# Substitutions in a nanobody against a polymerase nucleotidyl transferase domain-containing protein

The target, from Betaproteobacteria: MSQMKCRVLFGPANIGDIINETRKAIQTITLVESRLSSVYGFGSAFRGEEFQDIDILAVLGKKTGSMIETYYALREVLVSATRMYGAPIHLTVLTEPEFESRPLKCMKELVPLWTNES

The starting nanobody, numbered sequentially like the target: QVQLQESGGGLVQAGGSLRLSCAVSGSSFSSYPMGWYRQAPGKQREFVASITTLGYTLYRDSVKGRFTISRDNAKNTVYLQMNSLKPEDTAVYYCNALEFDGPGSVEYYDYWGQGTQVTVSS

Modelled complex:
């Protein structure tokens, strides 16, 4: 039986390094993957508070293709980038129409990590 | 179960090169994101490099440009080419595989090798 119970709190001083590594990781995907429209952080980590996990929201653009393939690529890269800090991630993926409907209350406090250039 | 076996470590002078290999037994190598981590005595294990199932790579800043991670799915092997080695690269290097707990999960199991010693003398 393998179980990771994360009760570690991370202070605001850690978030800068985590943001930087997360942005670097996202860029490896964006060089090859064109379906990603934007990526945001949210939750306590991105409000400058103590946190237990890192909340990430990715928005897919209008391009057709498998959301699941994009989810897998993003998950692999984000988990790899954040593991050195021991903080688990919580990844949500929405299409642009879903994102524009604003289905989650937390979406009012999004911190941009990466956006497709217009 | 996944079993990982590192090789290629040793003693090398500063400026030298080593190539680490990690042979992965069991099923589904091509489905695992792979990585290299290292741990010096008295220090926490630290990330060195990773490679995704699609071939995207990430590096610790201090090794970027000097180290290259690669994978060969036909041989079930991941490599770490280490060039321009410095004494601060001295550590036990561990191979890692991730197995996600399901298609939609960010939960995962780690598999670790036994480690291979790299010692860089000045």
């Amino acid at each position: 039986m393998s179980q990771m119970k994360c009760r570690v709190l991370f202070g605001p001083a850690n978030i800068g390094d985590i943001i930087n590594e997360t942005r670097k990781a996202i860029q490896t995907i964006t060089l090859v993957e064109s379906r990603l429209s934007s990526v945001y952080g949210f939750g306590s980590a991105f409000r400058g508070e103590e946190f237990q996990d890192i909340d990430i929201l990715a928005v897919l653009g209008k391009k057709t293709g498998s959301m699941i393939e994009t989810y897998y690529a993003l998950r692999e890269v984000l988990v790899s980038a954040t593991r050195m800090y021991g903080a688990p991630i919580h990844l949500t993926v929405l299409t642009e129409p879903e994102f524009e409907s604003r289905p989650l209350k937390c979406m009012k406090e999004l911190v941009p990590l990466w956006t497709n250039e217009s | 179960q996944v079993q990982l076996q590192e090789s290629g470590g040793g003693l090398v002078q500063a400026g030298g090169s080593l190539r680490l290999s990690c042979a992965v037994s069991g099923s589904s190598f091509s489905s695992y994101p792979m990585g290299w981590y290292r741990q010096a005595p008295g220090k926490q294990r630290e990330f060195v490099a990773s490679i995704t199932t699609l071939g995207y790579t990430l590096y610790r800043d201090s090794v970027k440009g000097r180290f290259t991670i690669s994978r060969d799915n036909a041989k079930n092997t991941v490599y770490l080419q280490m060039n321009s080695l410095k004494p601060e690269d001295t550590a036990v290097y561990y191979c890692n595989a991730l197995e996600f707990d399901g298609p939609g999960s960010v939960e995962y199991y780690d598999y670790w090798g036994q480690g291979t010693q790299v010692t860089v003398s000045s």

Every structure and binding outcome here came from computation, with nothing measured at the bench.

## L54R and G104F

With L54R in CDR2 and G104F in CDR3, predicted affinity rose. The binder's L54 had only grazed the target's A73 and E76, whereas arginine reached its E33 and formed a salt bridge. Phenylalanine kept the glycine's backbone hydrogen bond to target Y71 and added packing against I68 and Y71. Either addition could have outweighed the loss of a hydrogen bond from binder N96 to target R83. This variant became the parent.

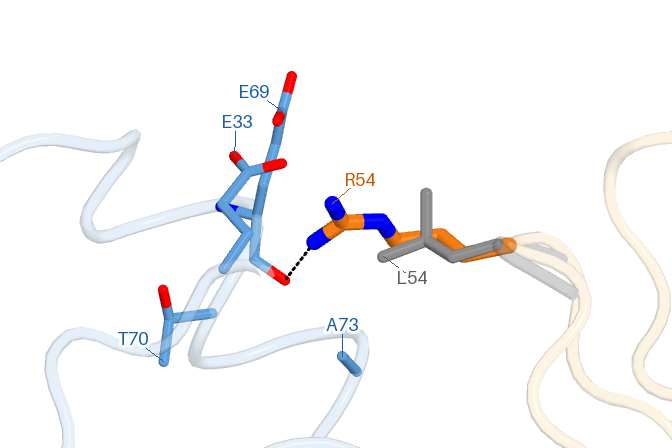
L54R, with the old side chain in gray, the new one in orange, and target residues E33, E69, T70 and A73 in blue. Throughout, dashed lines are the polar contacts of just the one model drawn; the text goes by what most predictions agree on, which may be fewer bonds.

## N96D and F100N

Combining N96D and F100N, both in CDR3, made predicted binding far weaker. The model could no longer place the nanobody with confidence. In the parent, N96 had only brushed target R83, but F100 had rested against the target's R75, E76 and V79. Trading that broad ring for a small amide plausibly removed important packing, although the aspartate may have shared the blame. The parent stayed.

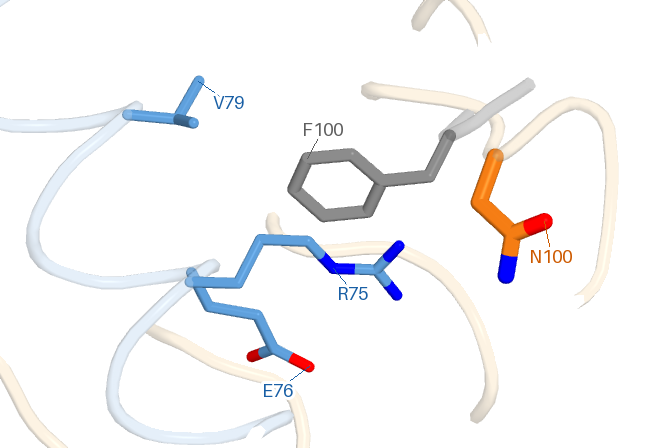
F100N near target R75, E76 and V79, with the variant laid onto the parent's pose.

## S50K and F104W

Computed binding went down with S50K in CDR2 and F104W in CDR3. Lysine packed against target S80, which serine had hardly reached, and tryptophan reproduced the phenylalanine's contacts with target I68 and Y71. Elsewhere, binder L58 lost touch with target A81. The extra bulk may have nudged the binder out of its fit, but the contacts offered no clear explanation. Neither substitution was kept.

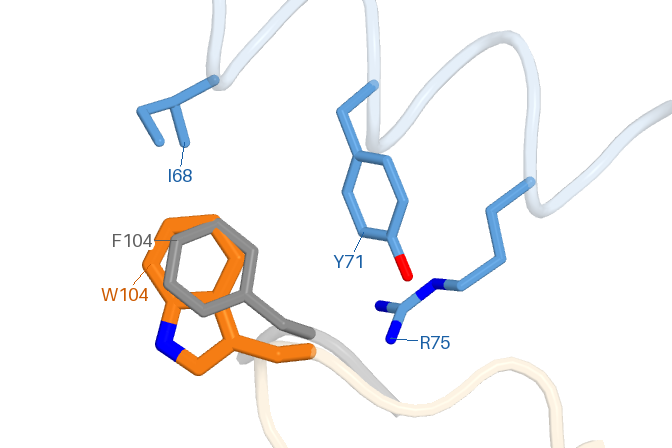
F104W beside target I68, Y71 and R75.

## S50L and T53E

Two CDR2 substitutions, S50L and T53E, lowered predicted affinity. The binder's T53 had packed on target E76 and hydrogen-bonded to it through both backbone and side chain. Glutamate kept only the backbone bond and put one negative charge beside another, a likely source of repulsion. Leucine did settle against target S80, and binder Y37 and N96 gained contacts with target R83, but the parent remained ahead.

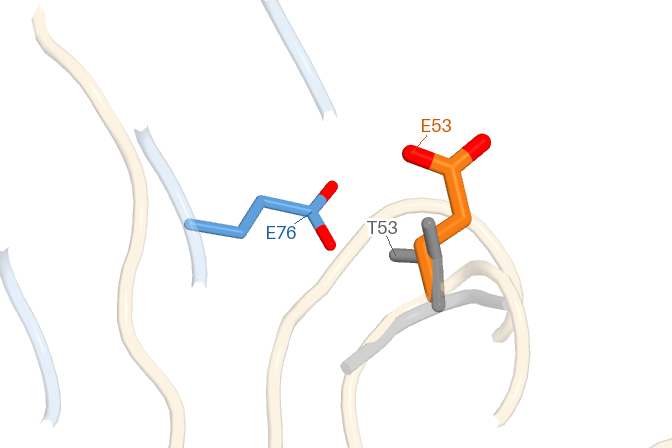
T53E next to target E76.

## S105Y and D110E

For S105Y with D110E, both in CDR3, predicted binding was weaker. Tyrosine preserved the backbone hydrogen bond to target R75, and glutamate preserved the salt bridge to target R83, so neither larger side chain added a partner. Binder Y37 and N96 again picked up contacts with that arginine, while F104 stopped packing on target Y71. That slippage might have contributed to the decline. The variant was set aside.

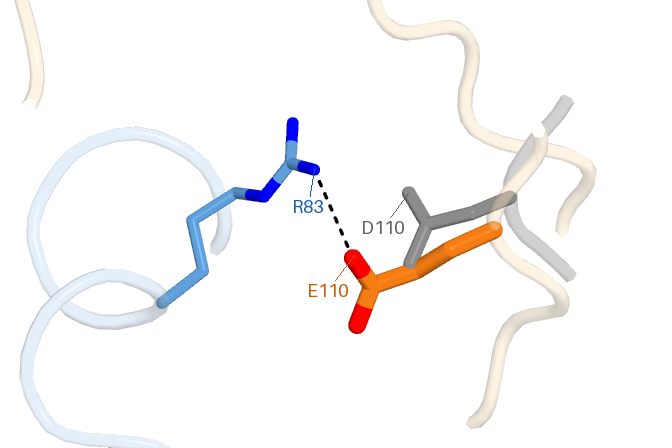
D110E alongside target R83.

## P33A, S50G and Y108I

Predicted affinity fell sharply with P33A in CDR1, S50G in CDR2 and Y108I in CDR3. No reliable pose emerged. In the parent, binder P33 had leaned on target E76, S50 had skimmed target S80, and Y108 had covered target V79 and R83. All three side chains shrank, which may have left too little surface against this helix, though their effects could not be separated. The parent was retained.

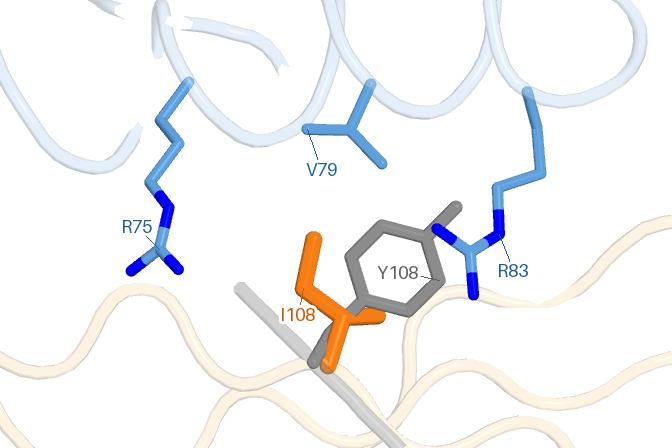
Y108I with target R75, V79 and R83.

## P33I, R54L and F104G

Pairing P33I in CDR1 with the reversions R54L and F104G left computed binding about the same. Leucine exchanged the salt bridge to target E33 for packing on target A73, and glycine held only the backbone bond to target Y71. Isoleucine sat against target E76, as proline had. Binder T52 gained a hydrogen bond to that glutamate, and binder Y56 reached target V77.

This was the starting sequence with only P33I added, yet it matched the parent, suggesting that isoleucine made up for the reversions. With no net gain, the parent stayed.

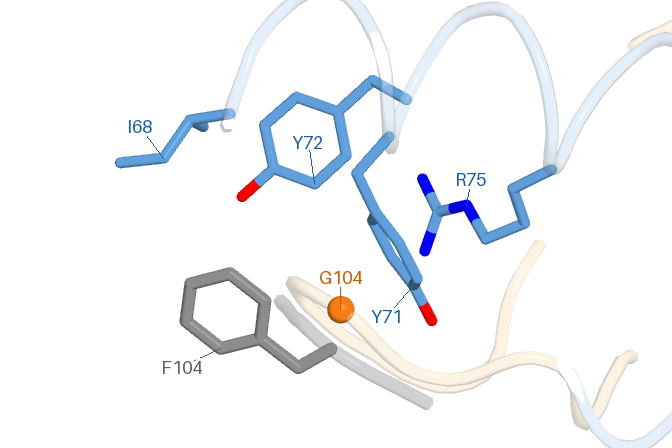
F104G near target I68, Y71, Y72 and R75.

## L98W and P103W

Predicted affinity held roughly steady with L98W and P103W in CDR3. Binder W98 extended the leucine's packing on target R83 to V79 and S80. Binder W103 hydrogen-bonded to target Y72 and, through its backbone, to R75, where proline had made a backbone bond to Y72.

Binder R54 and N96 also gained contacts, but R54 lost its salt bridge to target E33, and F104 its backbone bond to target Y71. Gains and losses apparently cancelled, and neither tryptophan was carried forward.

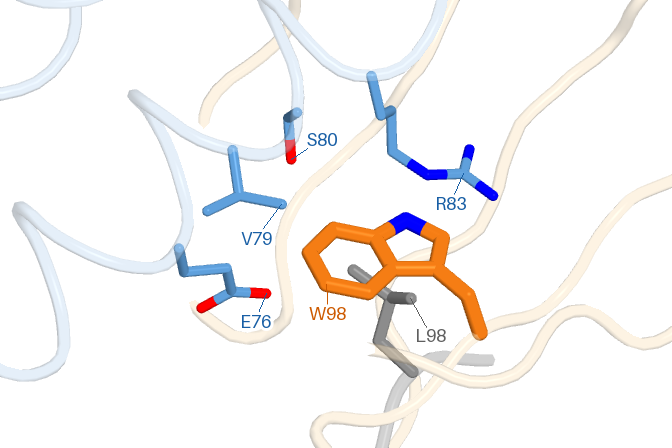
L98W among target E76, V79, S80 and R83.

## Y56S and S105M

The variant with Y56S in CDR2 and S105M in CDR3 showed a steep fall in predicted affinity. Its placement on the target became uncertain. The binder's Y56 had spanned the target's T28, I29, V32 and A73, a largely nonpolar patch across two helices that serine would be too small to cover. Since S105 had bonded to target R75 through its backbone, which methionine could also supply, the missing ring was the likelier cause. The parent was unchanged.

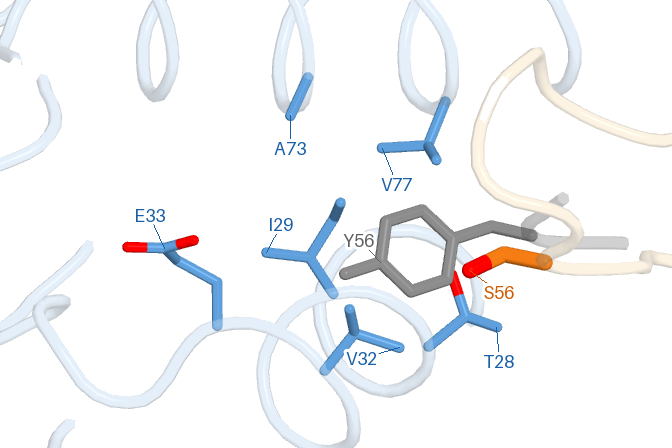
Y56S facing target T28, I29, V32, E33, A73 and V77.

## P33V and V106T

Computed binding went up with P33V in CDR1 and V106T in CDR3. Valine maintained the proline's packing on target E76. Threonine gave up contact with target L91 but stayed against R75 and I89, and added a hydrogen bond to the I89 backbone. Threonine resembles valine in shape, and its hydroxyl can satisfy an exposed backbone group on a strand. That may have helped, as may the restored bond from binder N96 to target R83. Both substitutions entered the new parent.

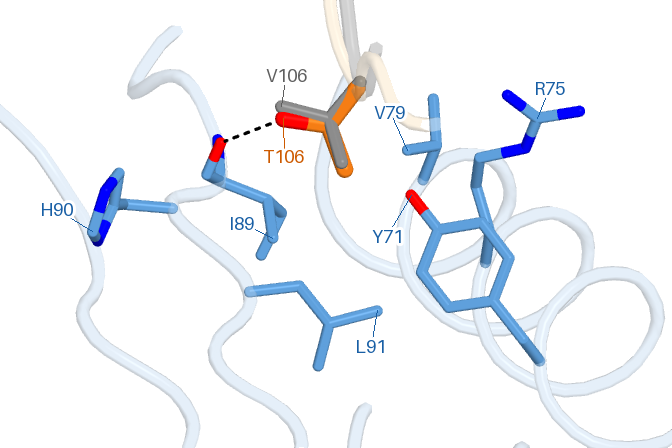
V106T with target Y71, R75, V79, I89, H90 and L91.

## Y32K, S105T and Y109E

Predicted binding was stronger with Y32K in CDR1 plus S105T and Y109E in CDR3. Binder positions 32 and 109 made no lasting target contact before or after. The T105 backbone hydrogen-bonded to both target Y71 and R75, where serine's had reached only R75, while binder F104 lost its own bond to Y71.

Binder R54 also gained packing on target E69, and T106 on target V79. The loops may have settled more favorably, but no single substitution could be credited. This variant took over as parent.

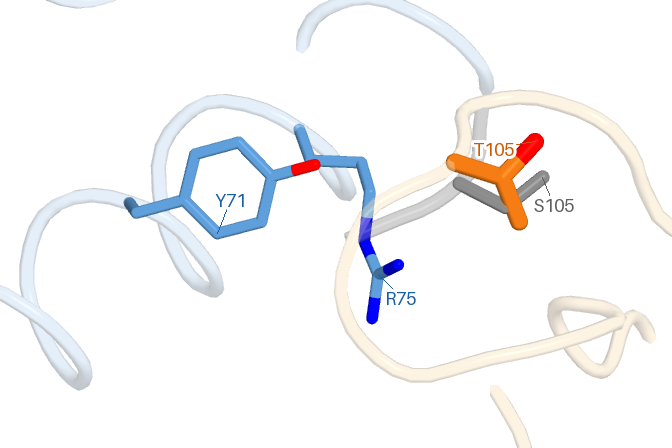
S105T beside target Y71 and R75.

## T53S and Y108F

Two conservative substitutions, T53S in CDR2 and Y108F in CDR3, brought predicted affinity down. Serine kept both hydrogen bonds to target E76 but lost the threonine's packing. Phenylalanine still touched target V79 but no longer lay against R83. Only a methyl and a hydroxyl had been removed, so one or both probably mattered to the close fit. The parent stood.

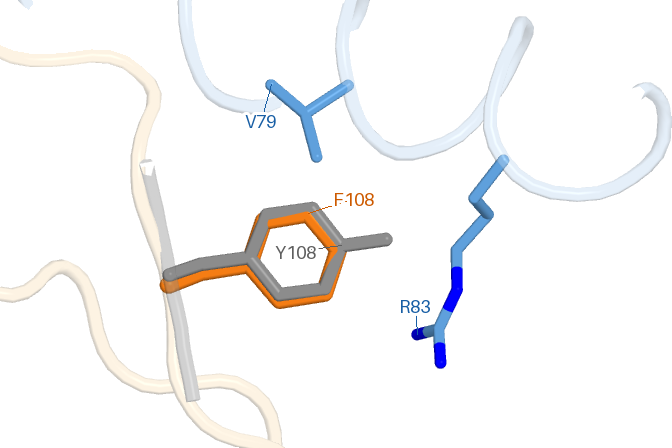
Y108F next to target V79 and R83.

## Y56K and F100M

With Y56K in CDR2 and F100M in CDR3, computed binding went down steeply. The model found no dependable arrangement for the complex. The parent's Y56 had covered target T28, I29, V32, E33 and A73 and hydrogen-bonded to E33, while its F100 had lain across target R75, E76 and V79. Lysine and methionine are long but flexible, and presumably at least one could not stand in for a flat, rigid ring. Both were discarded.

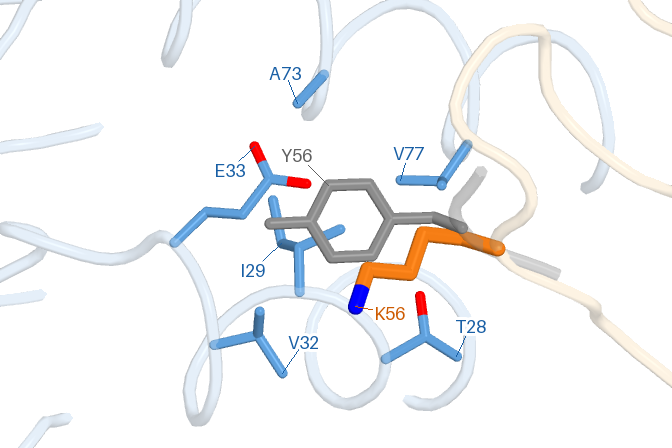
Y56K facing target T28, I29, V32, E33, A73 and V77.

## V33L, N96G and F104D

Predicted affinity fell for V33L in CDR1 together with N96G and F104D in CDR3. Leucine added target S80 to the valine's contact with E76. Glycine, however, lost the hydrogen bond to target R83, and aspartate gave up the ring's packing on target I68 and Y71.

Binder R54 also lost its salt bridge to target E33 and packing on E69, and binder Y108 left target R83. New contacts from binder Y37, S50 and R54 apparently could not compensate, so the parent was kept.

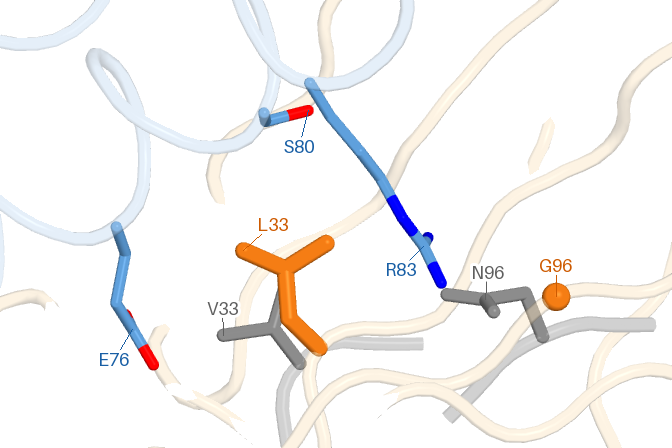
V33L and N96G with target E76, S80 and R83.

## R54K and L98F

Predicted binding was essentially unchanged by R54K in CDR2 and L98F in CDR3. Arginine had formed salt bridges with both target E33 and E69, whereas lysine held only E33. Phenylalanine spread from target R83 onto V79 and S80, just as tryptophan had. Binder S50 gained a hydrogen bond to target S80, and T106 lost contact with target V79. This looked like an even trade, and the parent remained.

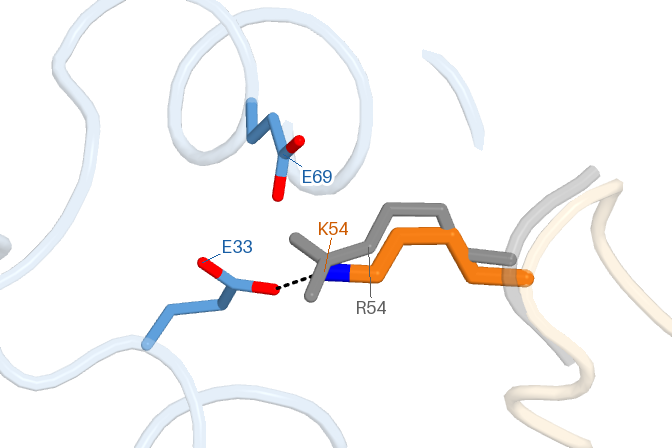
R54K near target E33 and E69.

## R54L, L58F and F104G

R54L and L58F in CDR2, with F104G in CDR3, made predicted binding much weaker. Leucine replaced both salt bridges with packing on target A73, and glycine surrendered the packing on target I68 and Y71. Binder L58 had nestled against target A25, T28 and V77, but phenylalanine contacted V77, S80 and A81 instead. Binder Y56 shifted from target A73 to V77, and framework F47 met target M84.

The same two reversions had been tolerated alongside P33I, which pointed toward the bulkier F58, though that comparison involved a different parent. The variant was dropped.

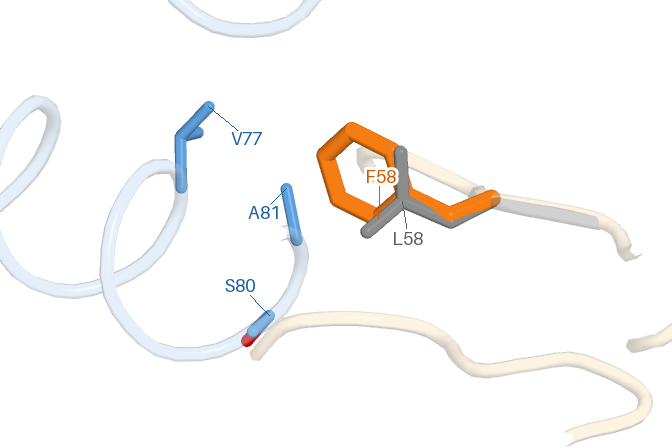
L58F with target V77, S80 and A81, with the old binder laid onto the new pose.

## What this target wants from a binder

The best design carried Y32K, P33V, L54R, G104F, S105T, V106T and Y109E. Its predicted binding was far stronger than that of the starting nanobody, and its interface was modelled with confidence.

Its sequence: QVQLQESGGGLVQAGGSLRLSCAVSGSSFSSKVMGWYRQAPGKQREFVASITTRGYTLYRDSVKGRFTISRDNAKNTVYLQMNSLKPEDTAVYYCNALEFDGPFTTEYEDYWGQGTQVTVSS

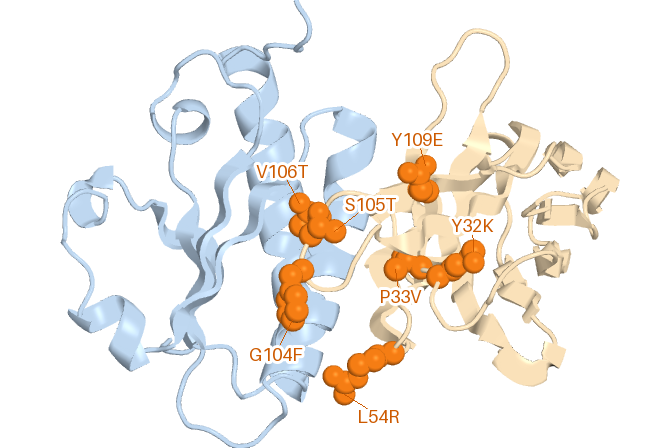
The final complex, with the target in pale blue, the binder in pale orange, and side chains that differ from the start as orange spheres.

The predictions favored aromatic rings at binder positions 56, 100 and 108: tyrosine over the target's T28, I29, V32 and A73, phenylalanine across its R75, E76 and V79, and tyrosine against its V79 and R83. The best design also placed binder L58 against target A25, T28 and V77, and binder F104 against target I68 and Y71.

Among polar contacts, they favored binder T53 at target E76, a positive side chain at binder position 54 facing target E33 and E69, and binder T106 at the backbone of target I89. Binder Y37, N96 and D110 engaged target R83, framework D61 paired with target K24, and the CDR3 backbone bonded to target Y71 and R75. A branched nonpolar residue appeared to suit binder position 33, while larger rings at 98 brought no net gain.

Because substitutions came in groups, the warnings rested on inference. The predictions argued against removing the rings at binder positions 56, 100 or 108, placing negative charge beside target E76, and adding bulk at binder positions 50 or 58.